# Side-chain swaps in a minibinder against an AsnC family regulator

The target is an AsnC family transcriptional regulator from the TACK group.

Target sequence: MVDVAIKAYVLFKVSSGAERELCRKISNLDEVLEASVIYGEYDLIAKVKVGDLPELETFLTEKMRTLPSVILTSTMIVAREYKGKSERNRMNTVNTKEKT

Starting binder sequence: PNFALAAALAARYANGGGKLLSIYMLPFEYFRDVLGPDLSDDEALRYLADLARRRITPDKRFEVDDHGDYAVLVIRAR

In silico complex, binder last:
Amino acid sequence: MVDVAIKAYVLFKVSSGAERELCRKISNLDEVLEASVIYGEYDLIAKVKVGDLPELETFLTEKMRTLPSVILTSTMIVAREYKGKSERNRMNTVNTKEKT
Amino acid sequence: PNFALAAALAARYANGGGKLLSIYMLPFEYFRDVLGPDLSDDEALRYLADLARRRITPDKRFEVDDHGDYAVLVIRAR
């Protein structure tokens, strides 16, 4: 495996009533860039970053063992990522101000 | 992300033997980006199956499917 970082979206189906507590716990994990409670067929989504595919599996397996409310996960590996226009403009504005 | 596809795959695999635990959707493009641009879809599926076989615990089982642009790995309780 080439040393290429992986980002992934992980959808969680969880026990009824556990959504907020579990979302907070997930958001505190080092690998998690952000986590949200959502509506629909799944209850939570997390954006995660790890070093490679084996690390993703290890992370999910080890962390899932500590999260008793998780029923099902679906993981989608990010192939390409583009920042939205608003995010690019905000980041450019911050960098410009810091340099001047 | 393809949330509609994730929901459809969950429904498709819900009635298989054993309790459905995890679905992984891995674009074949990802495997070509990291393992080589000439990697065939079948080679990617074999790689994924081998990786899952090495890492899965005895209380679980897996299957690997070709879903067009995605390799799909499904994990179930035994």

All structures and binding outcomes here are computed predictions, not measurements.

Variant 1. The binder takes arginine in place of Ala6, tryptophan in place of Glu29 and glutamine in place of Asp33. Ala6, in helix 1, only grazes target Leu11, Tyr42, Ser74 and Met76, while both acids, in helix 2, form salt bridges with target Arg80. Relative to the starting sequence, these swaps weaken the predicted association, so the start remains the parent sequence, the one each new variant is built on. No reliable bound structure emerges. Lost charge pairing and crowding at position 6 are both plausible causes.

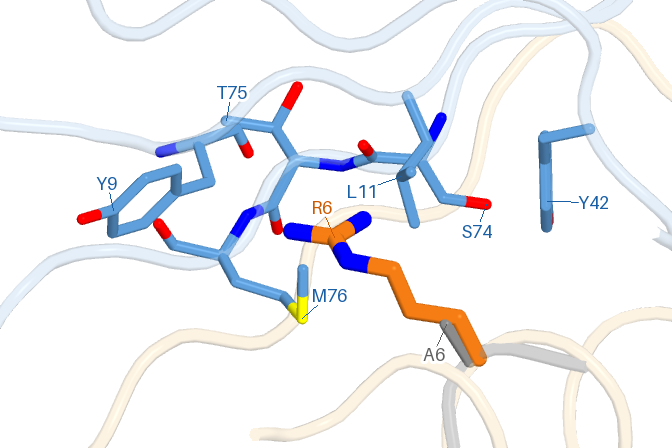
Arginine (orange) in place of Ala6 (gray), laid onto the parent's pose, with target residues including Leu11, Tyr42 and Met76 in blue. Only one of the repeated predictions is pictured each time, with dashes for its possible hydrogen bonds; the text follows the consensus of the predictions, so the two can differ.

Variant 2. Isoleucine goes in place of Ala6, with its glancing contacts, and methionine in place of Leu21, whose backbone in strand 1 hydrogen-bonds to that of target Thr73. The binder ends up binding worse in the prediction. Its placement is uncertain, and neither swap can be blamed alone.

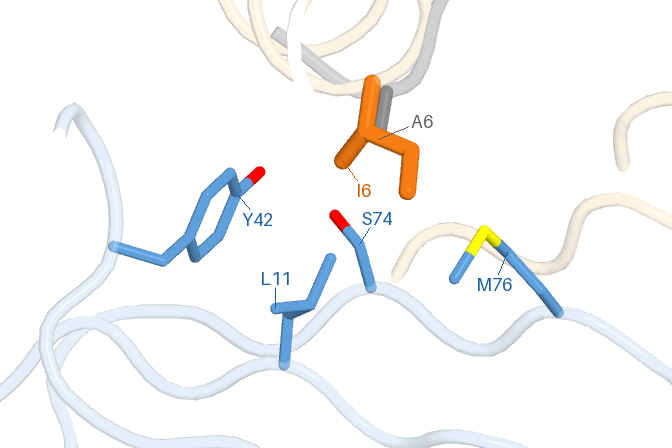
Isoleucine in place of Ala6, beside target Leu11, Tyr42, Ser74 and Met76.

Variant 3. Strand 1 receives glutamate in place of Leu21, valine in place of Ser22 and asparagine in place of Met25. Leu21 and Ser22 hydrogen-bond to target Thr73; Met25 pairs its backbone with target Thr75 and Ile77 and rests against Met76. This variant is predicted to be a worse binder than the parent sequence. It has no dependable pose, but making two hydrophobic side chains polar may unsettle the paired strand.

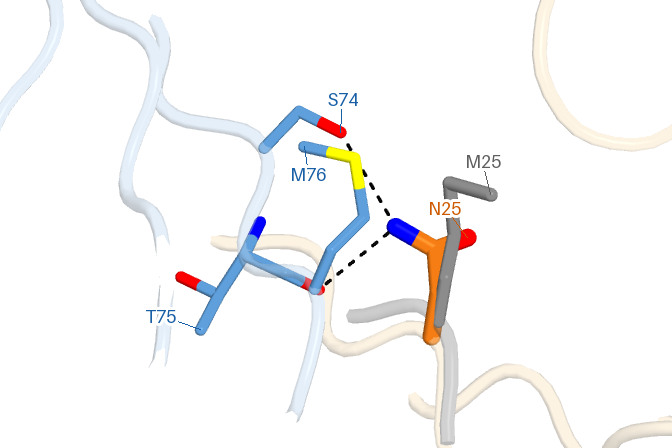
Asparagine in place of Met25, beside target Ser74, Thr75 and Met76.

Variant 4. The swaps are arginine in place of Asn2, glutamate in place of Ser22 and isoleucine in place of Leu26. Asn2, in the opening loop, brushes target Met76; on the strand, Ser22 hydrogen-bonds to target Thr73 and Leu26 lies against target Leu53 and Ile77. Together they greatly boost predicted binding, and this becomes the parent sequence. Glu22 lies along target Arg65 and forms a salt bridge with it, while Arg2 and Ile26 keep their predecessors' contacts. Binder Leu21 gains a backbone hydrogen bond to Arg65, and binder Met25 and Phe31 reach target Ser74 and Leu53 respectively, although binder Pro1 leaves target Tyr9 and Met76. The new charge pair is a likely contributor, but it is not tested alone.

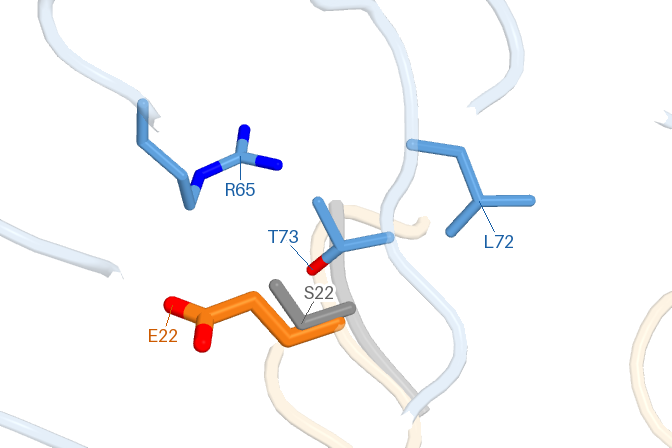
Glutamate in place of Ser22, beside target Arg65, Leu72 and Thr73.

Variant 5. Isoleucine goes in place of Pro27, valine in place of Tyr30 and asparagine in place of Arg55. Pro27, on the strand, touches target Ile77 and Ala79. Tyr30, in helix 2, contacts target Ile6 and Leu53 and hydrogen-bonds to the latter's backbone. Arg55, in helix 3, hydrogen-bonds to target Thr58 and the Pro54 backbone and pairs with Glu57. Relative to the parent sequence, the modelled association is much weaker. No trustworthy pose results; the shorter side chains at 30 and 55 probably cannot reach the same partners.

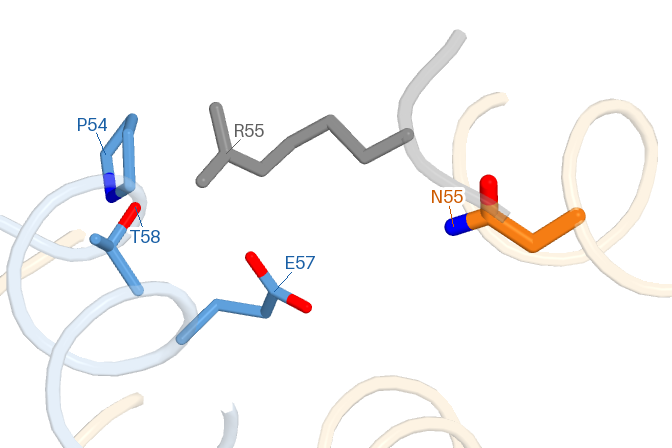
Asparagine in place of Arg55, laid onto the parent's pose near target Pro54, Glu57 and Thr58.

Variant 6. The only swap is alanine in place of Leu21, whose backbone hydrogen-bonds to target Arg65 and Thr73. The binder ends up with far worse predicted binding. It cannot be placed reliably, and the old contacts do not explain why, since alanine has the same backbone. Leucine may help hold the strand in shape.

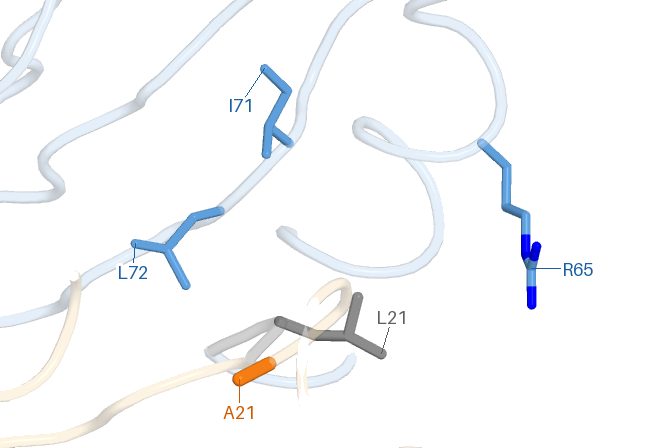
Alanine in place of Leu21, beside target Arg65, Ile71 and Leu72.

Variant 7. The strand takes valine in place of Leu21, aspartate in place of Glu22 and leucine in place of Tyr24. Leu21 makes the backbone bonds just described, Glu22 pairs with target Arg65, and Tyr24 rests on target Leu60 and Thr75. This variant is computed to be a far worse binder than the parent sequence. Its contacts are uncertain, but aspartate may fall short of Arg65, and leucine may cover less surface than the ring.

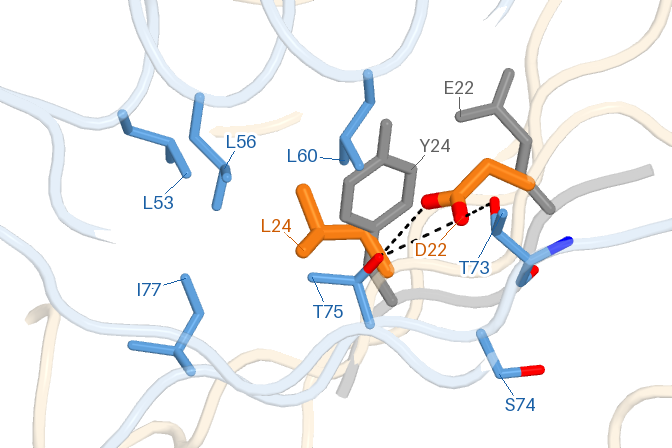
Aspartate in place of Glu22 and leucine in place of Tyr24, with target residues including Leu60, Thr73 and Thr75.

Variant 8. Phenylalanine goes in place of Tyr30, which touches target Ile6 and hydrogen-bonds to the Leu53 backbone, and methionine in place of Leu48, a helix 3 residue that skims target Leu53. These swaps severely impair predicted binding. Phe30 contacts target Ile6, Leu53 and Ile77 but lacks the hydrogen bond, and Met48 has no lasting contact. Binder Leu21, Ile26 and Pro27 lose their links to target Arg65, Leu53 and Ile77 respectively. The tyrosine hydroxyl may help seat the binder, though Met48 could share the blame.

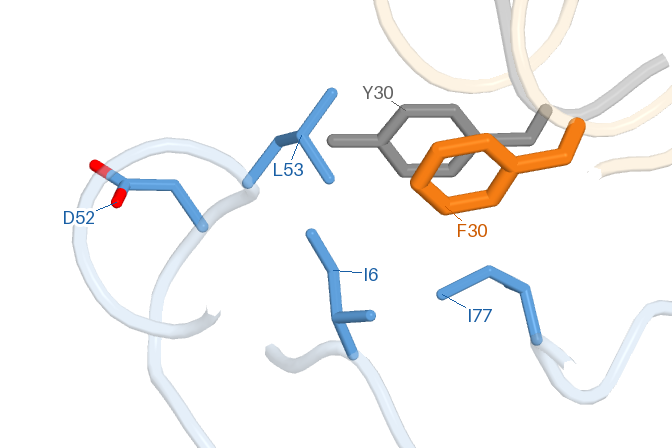
Phenylalanine in place of Tyr30, beside target Ile6, Asp52, Leu53 and Ile77.

Variant 9. Helix 3 receives aspartate in place of Glu43, which has no stable target contact, and phenylalanine in place of Leu51, which sits against target Leu53 and Pro54. The pair strengthens the predicted association and is carried into the parent sequence. Phe51 keeps both contacts and adds target Glu57, against which binder Arg55 now also packs, while binder Phe31 loses its packing with Leu53. Asp43 stays out of the interface, so broader coverage of the target helix by the ring is the likelier explanation, though it is not isolated.

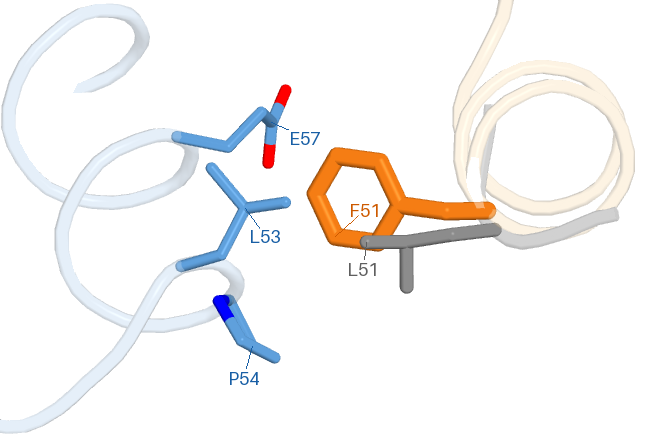
Phenylalanine in place of Leu51, beside target Leu53, Pro54 and Glu57.

Variant 10. The swaps are valine in place of Glu22, phenylalanine in place of Tyr24 and leucine in place of Phe51. On the target, the first of these old residues pairs with Arg65, the second touches Leu60 and Thr75, and the third covers Leu53, Pro54 and Glu57. The binder is expected to bind far worse. No clear pose emerges, but valine cannot form the salt bridge and leucine probably gives up the ring's extra reach. The part played by Phe24 is unknown.

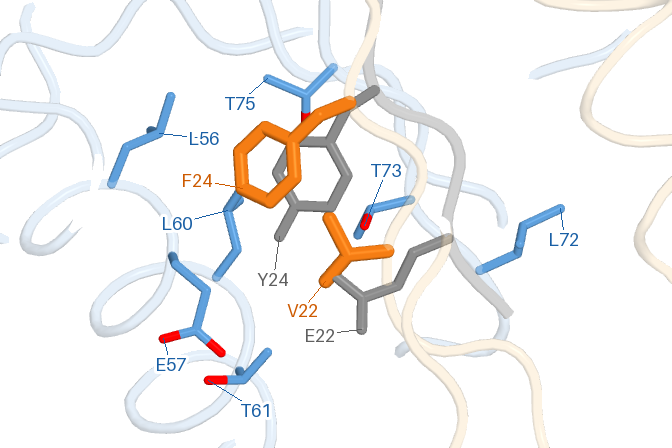
Phenylalanine in place of Tyr24 and valine in place of Glu22, with target residues including Leu60, Thr73 and Thr75.

Variant 11. Isoleucine goes in place of Phe3, which lies against target Ile45 and Met76, and proline in place of Phe31, which only brushes target Leu53. The variant is a far worse predicted binder than the parent sequence. The pose shifts, and neither new residue holds a target contact. Binder Leu21, Ile26 and Glu29 lose target Arg65, Leu53 and Arg80 respectively. Proline may distort helix 2, while losing the Phe3 ring may loosen helix 1 from the target.

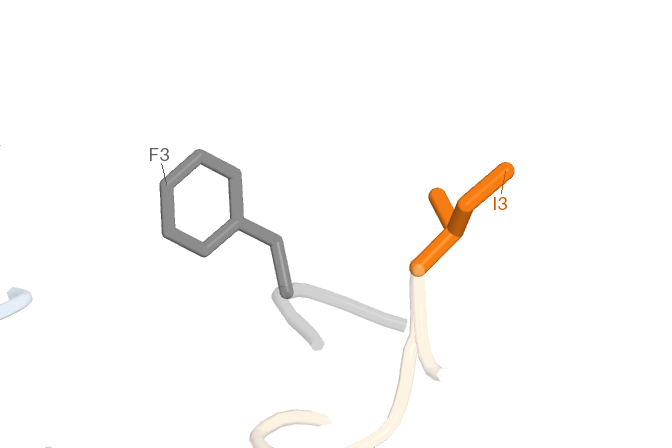
Isoleucine in place of Phe3, with the parent binder laid onto the variant's pose.

Variant 12. The binder takes histidine in place of Ala7, asparagine in place of Tyr24 and phenylalanine in place of Val34. Ala7 touches target Glu41, Tyr24 covers target Leu60 and Thr75, and Val34, in helix 2, grazes target Met1. These swaps sharply impair modelled binding. The bound arrangement is unresolved. Every replacement of Tyr24 so far accompanies a loss, which suggests that tyrosine suits this site, although other swaps are always present.

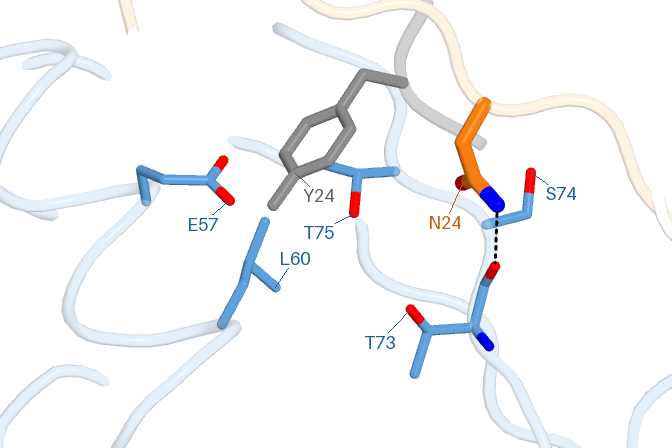
Asparagine in place of Tyr24, with target residues including Glu57, Leu60 and Thr75.

Variant 13. Methionine goes in place of Pro27, which meets target Ile77 and Ala79 at the end of the binder's strand. Relative to the parent sequence, this greatly weakens the predicted association. No convincing pose is found. Proline's rigid ring may shape the passage from strand to helix 2, which would also fit the loss with isoleucine here in variant 5.

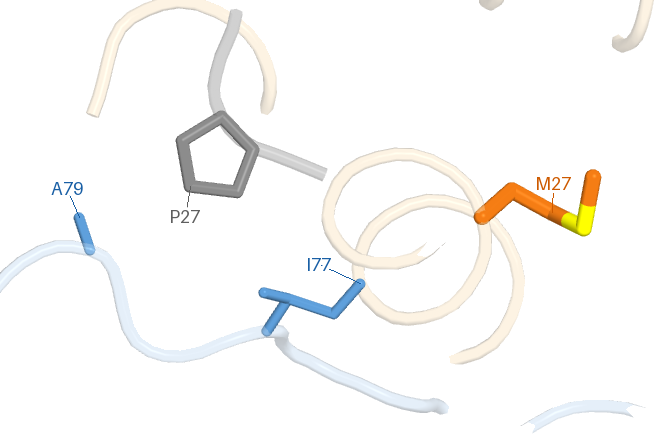
Methionine in place of Pro27, laid onto the parent's pose near target Ile77 and Ala79.

Variant 14. Asparagine returns in place of Arg2, which makes only glancing contact with target Met76. The binder ends up binding better in the prediction, and this becomes the parent sequence. Asn2 touches Met76 just as lightly, but binder Pro1 now rests on target Tyr9 and Ile45, and binder Phe3 gains target Leu11. The benefit seems indirect, through better seating of the neighbours. It also suggests that variant 4 owes its gain to the strand swaps.

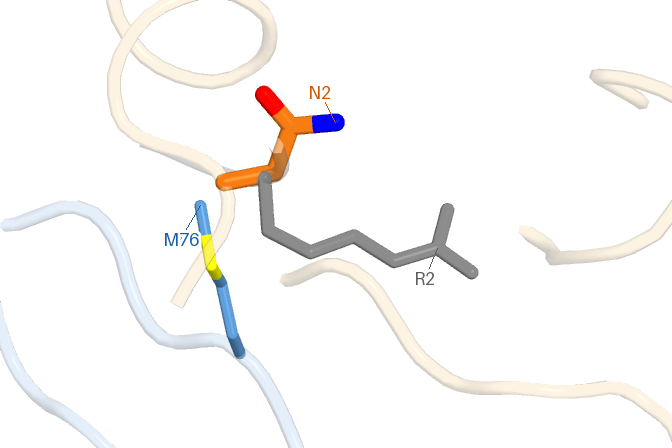
Asparagine in place of Arg2, beside target Met76.

Variant 15. Proline goes in place of Ala7, which contacts target Glu41, and serine in place of Thr57, a loop residue with no steady partner on the target. The variant is predicted to be a worse binder than the parent sequence. Pro7 touches target Glu41 and Tyr42, and Ser57 stays unengaged. Binder Phe3 trades target Leu11 and Ile38 for Tyr9 and Met76, binder Leu5 gains Met76, and binder Pro1 loses target Ile45. Proline probably disturbs helix 1, so new contacts need not mean a better fit.

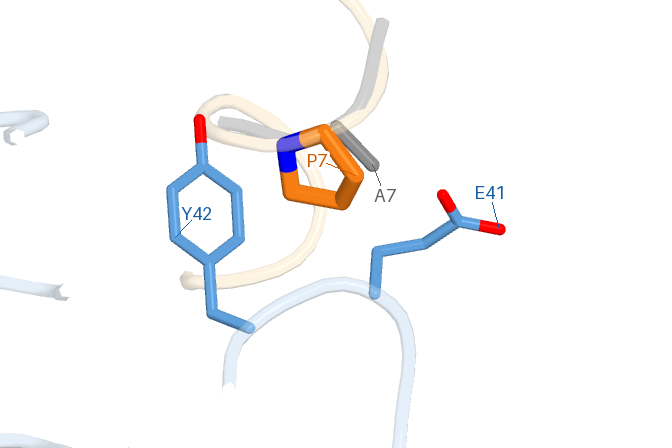
Proline in place of Ala7, beside target Glu41 and Tyr42.

Variant 16. The single swap is arginine in place of Pro1, which lies against target Tyr9 and Ile45. It strongly impairs predicted binding. Arg1 finds no lasting contact, and binder Phe3 loses target Ile38. A compact nonpolar ring appears to suit this hydrophobic patch better than a long, charged chain.

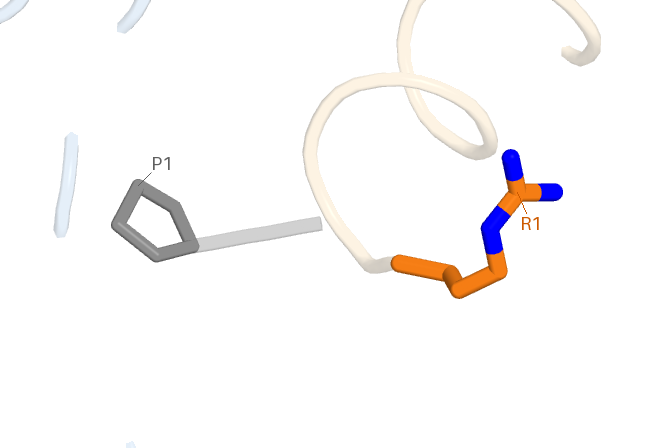
Arginine in place of Pro1, with the parent binder laid onto the variant's pose.

Variant 17. Leucine goes in place of Ala6, which now touches target Tyr42 and makes a backbone hydrogen bond to it, and phenylalanine in place of Leu21, backbone-bonded to target Arg65 and Thr73. Relative to the parent sequence, the computed association is far weaker. Leu6 contacts target Met76 instead of Tyr42. Phe21 keeps its bonds and adds packing against Arg65, while binder Met25 loses target Ser74. Position 6 may have little room, as variants 1 and 2 also suggest, but no variant changes it alone.

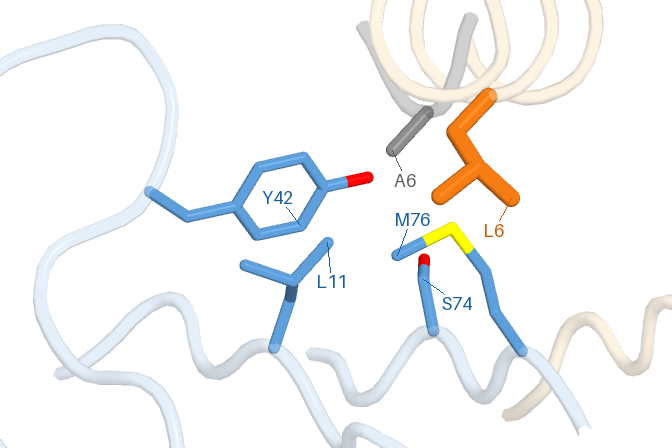
Leucine in place of Ala6, beside target Leu11, Tyr42, Ser74 and Met76.

The best design overall is variant 14, which has a confidently modelled interface and is predicted to bind far better than the start. It carries glutamate in place of Ser22, isoleucine in place of Leu26, aspartate in place of Glu43 and phenylalanine in place of Leu51.

Final binder sequence: PNFALAAALAARYANGGGKLLEIYMIPFEYFRDVLGPDLSDDDALRYLADFARRRITPDKRFEVDDHGDYAVLVIRAR

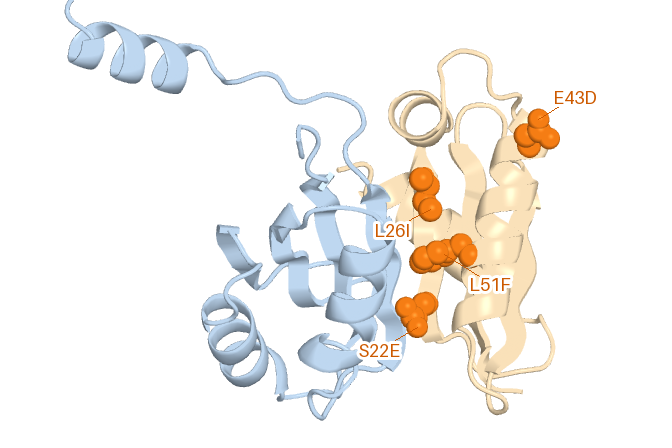
The final complex, with the target pale blue, the binder pale orange and the side chains that differ from the start as orange spheres.

For this target, the predictions favor a binder strand whose backbone at positions 21, 23 and 25 pairs with target Thr73, Thr75 and Ile77. Along it they favor leucine at 21, glutamate at 22 to reach target Arg65, tyrosine at 24 over target Leu60, hydrophobic side chains at 25 and 26, and proline at 27.

Beside the strand, they favor binder Tyr30, Phe51 and Arg55, which combine packing with polar bonds along the target helix from Leu53 to Thr58, and an acid at 29 facing target Arg80. At the binder's amino terminus, they favor Pro1 and Phe3 on the hydrophobic patch around target Ile45, asparagine over arginine between them, and small residues at 6 and 7 against target Tyr42 and Glu41.

The predictions disfavor arginine at the first two positions, new prolines in helices 1 and 2, bulk at position 6, and replacements that remove the polar contacts at 22, 30 and 55. Single swaps support the preferences at positions 1, 2, 21 and 27; the others are inferred from combined swaps and modelled contacts, and are less certain.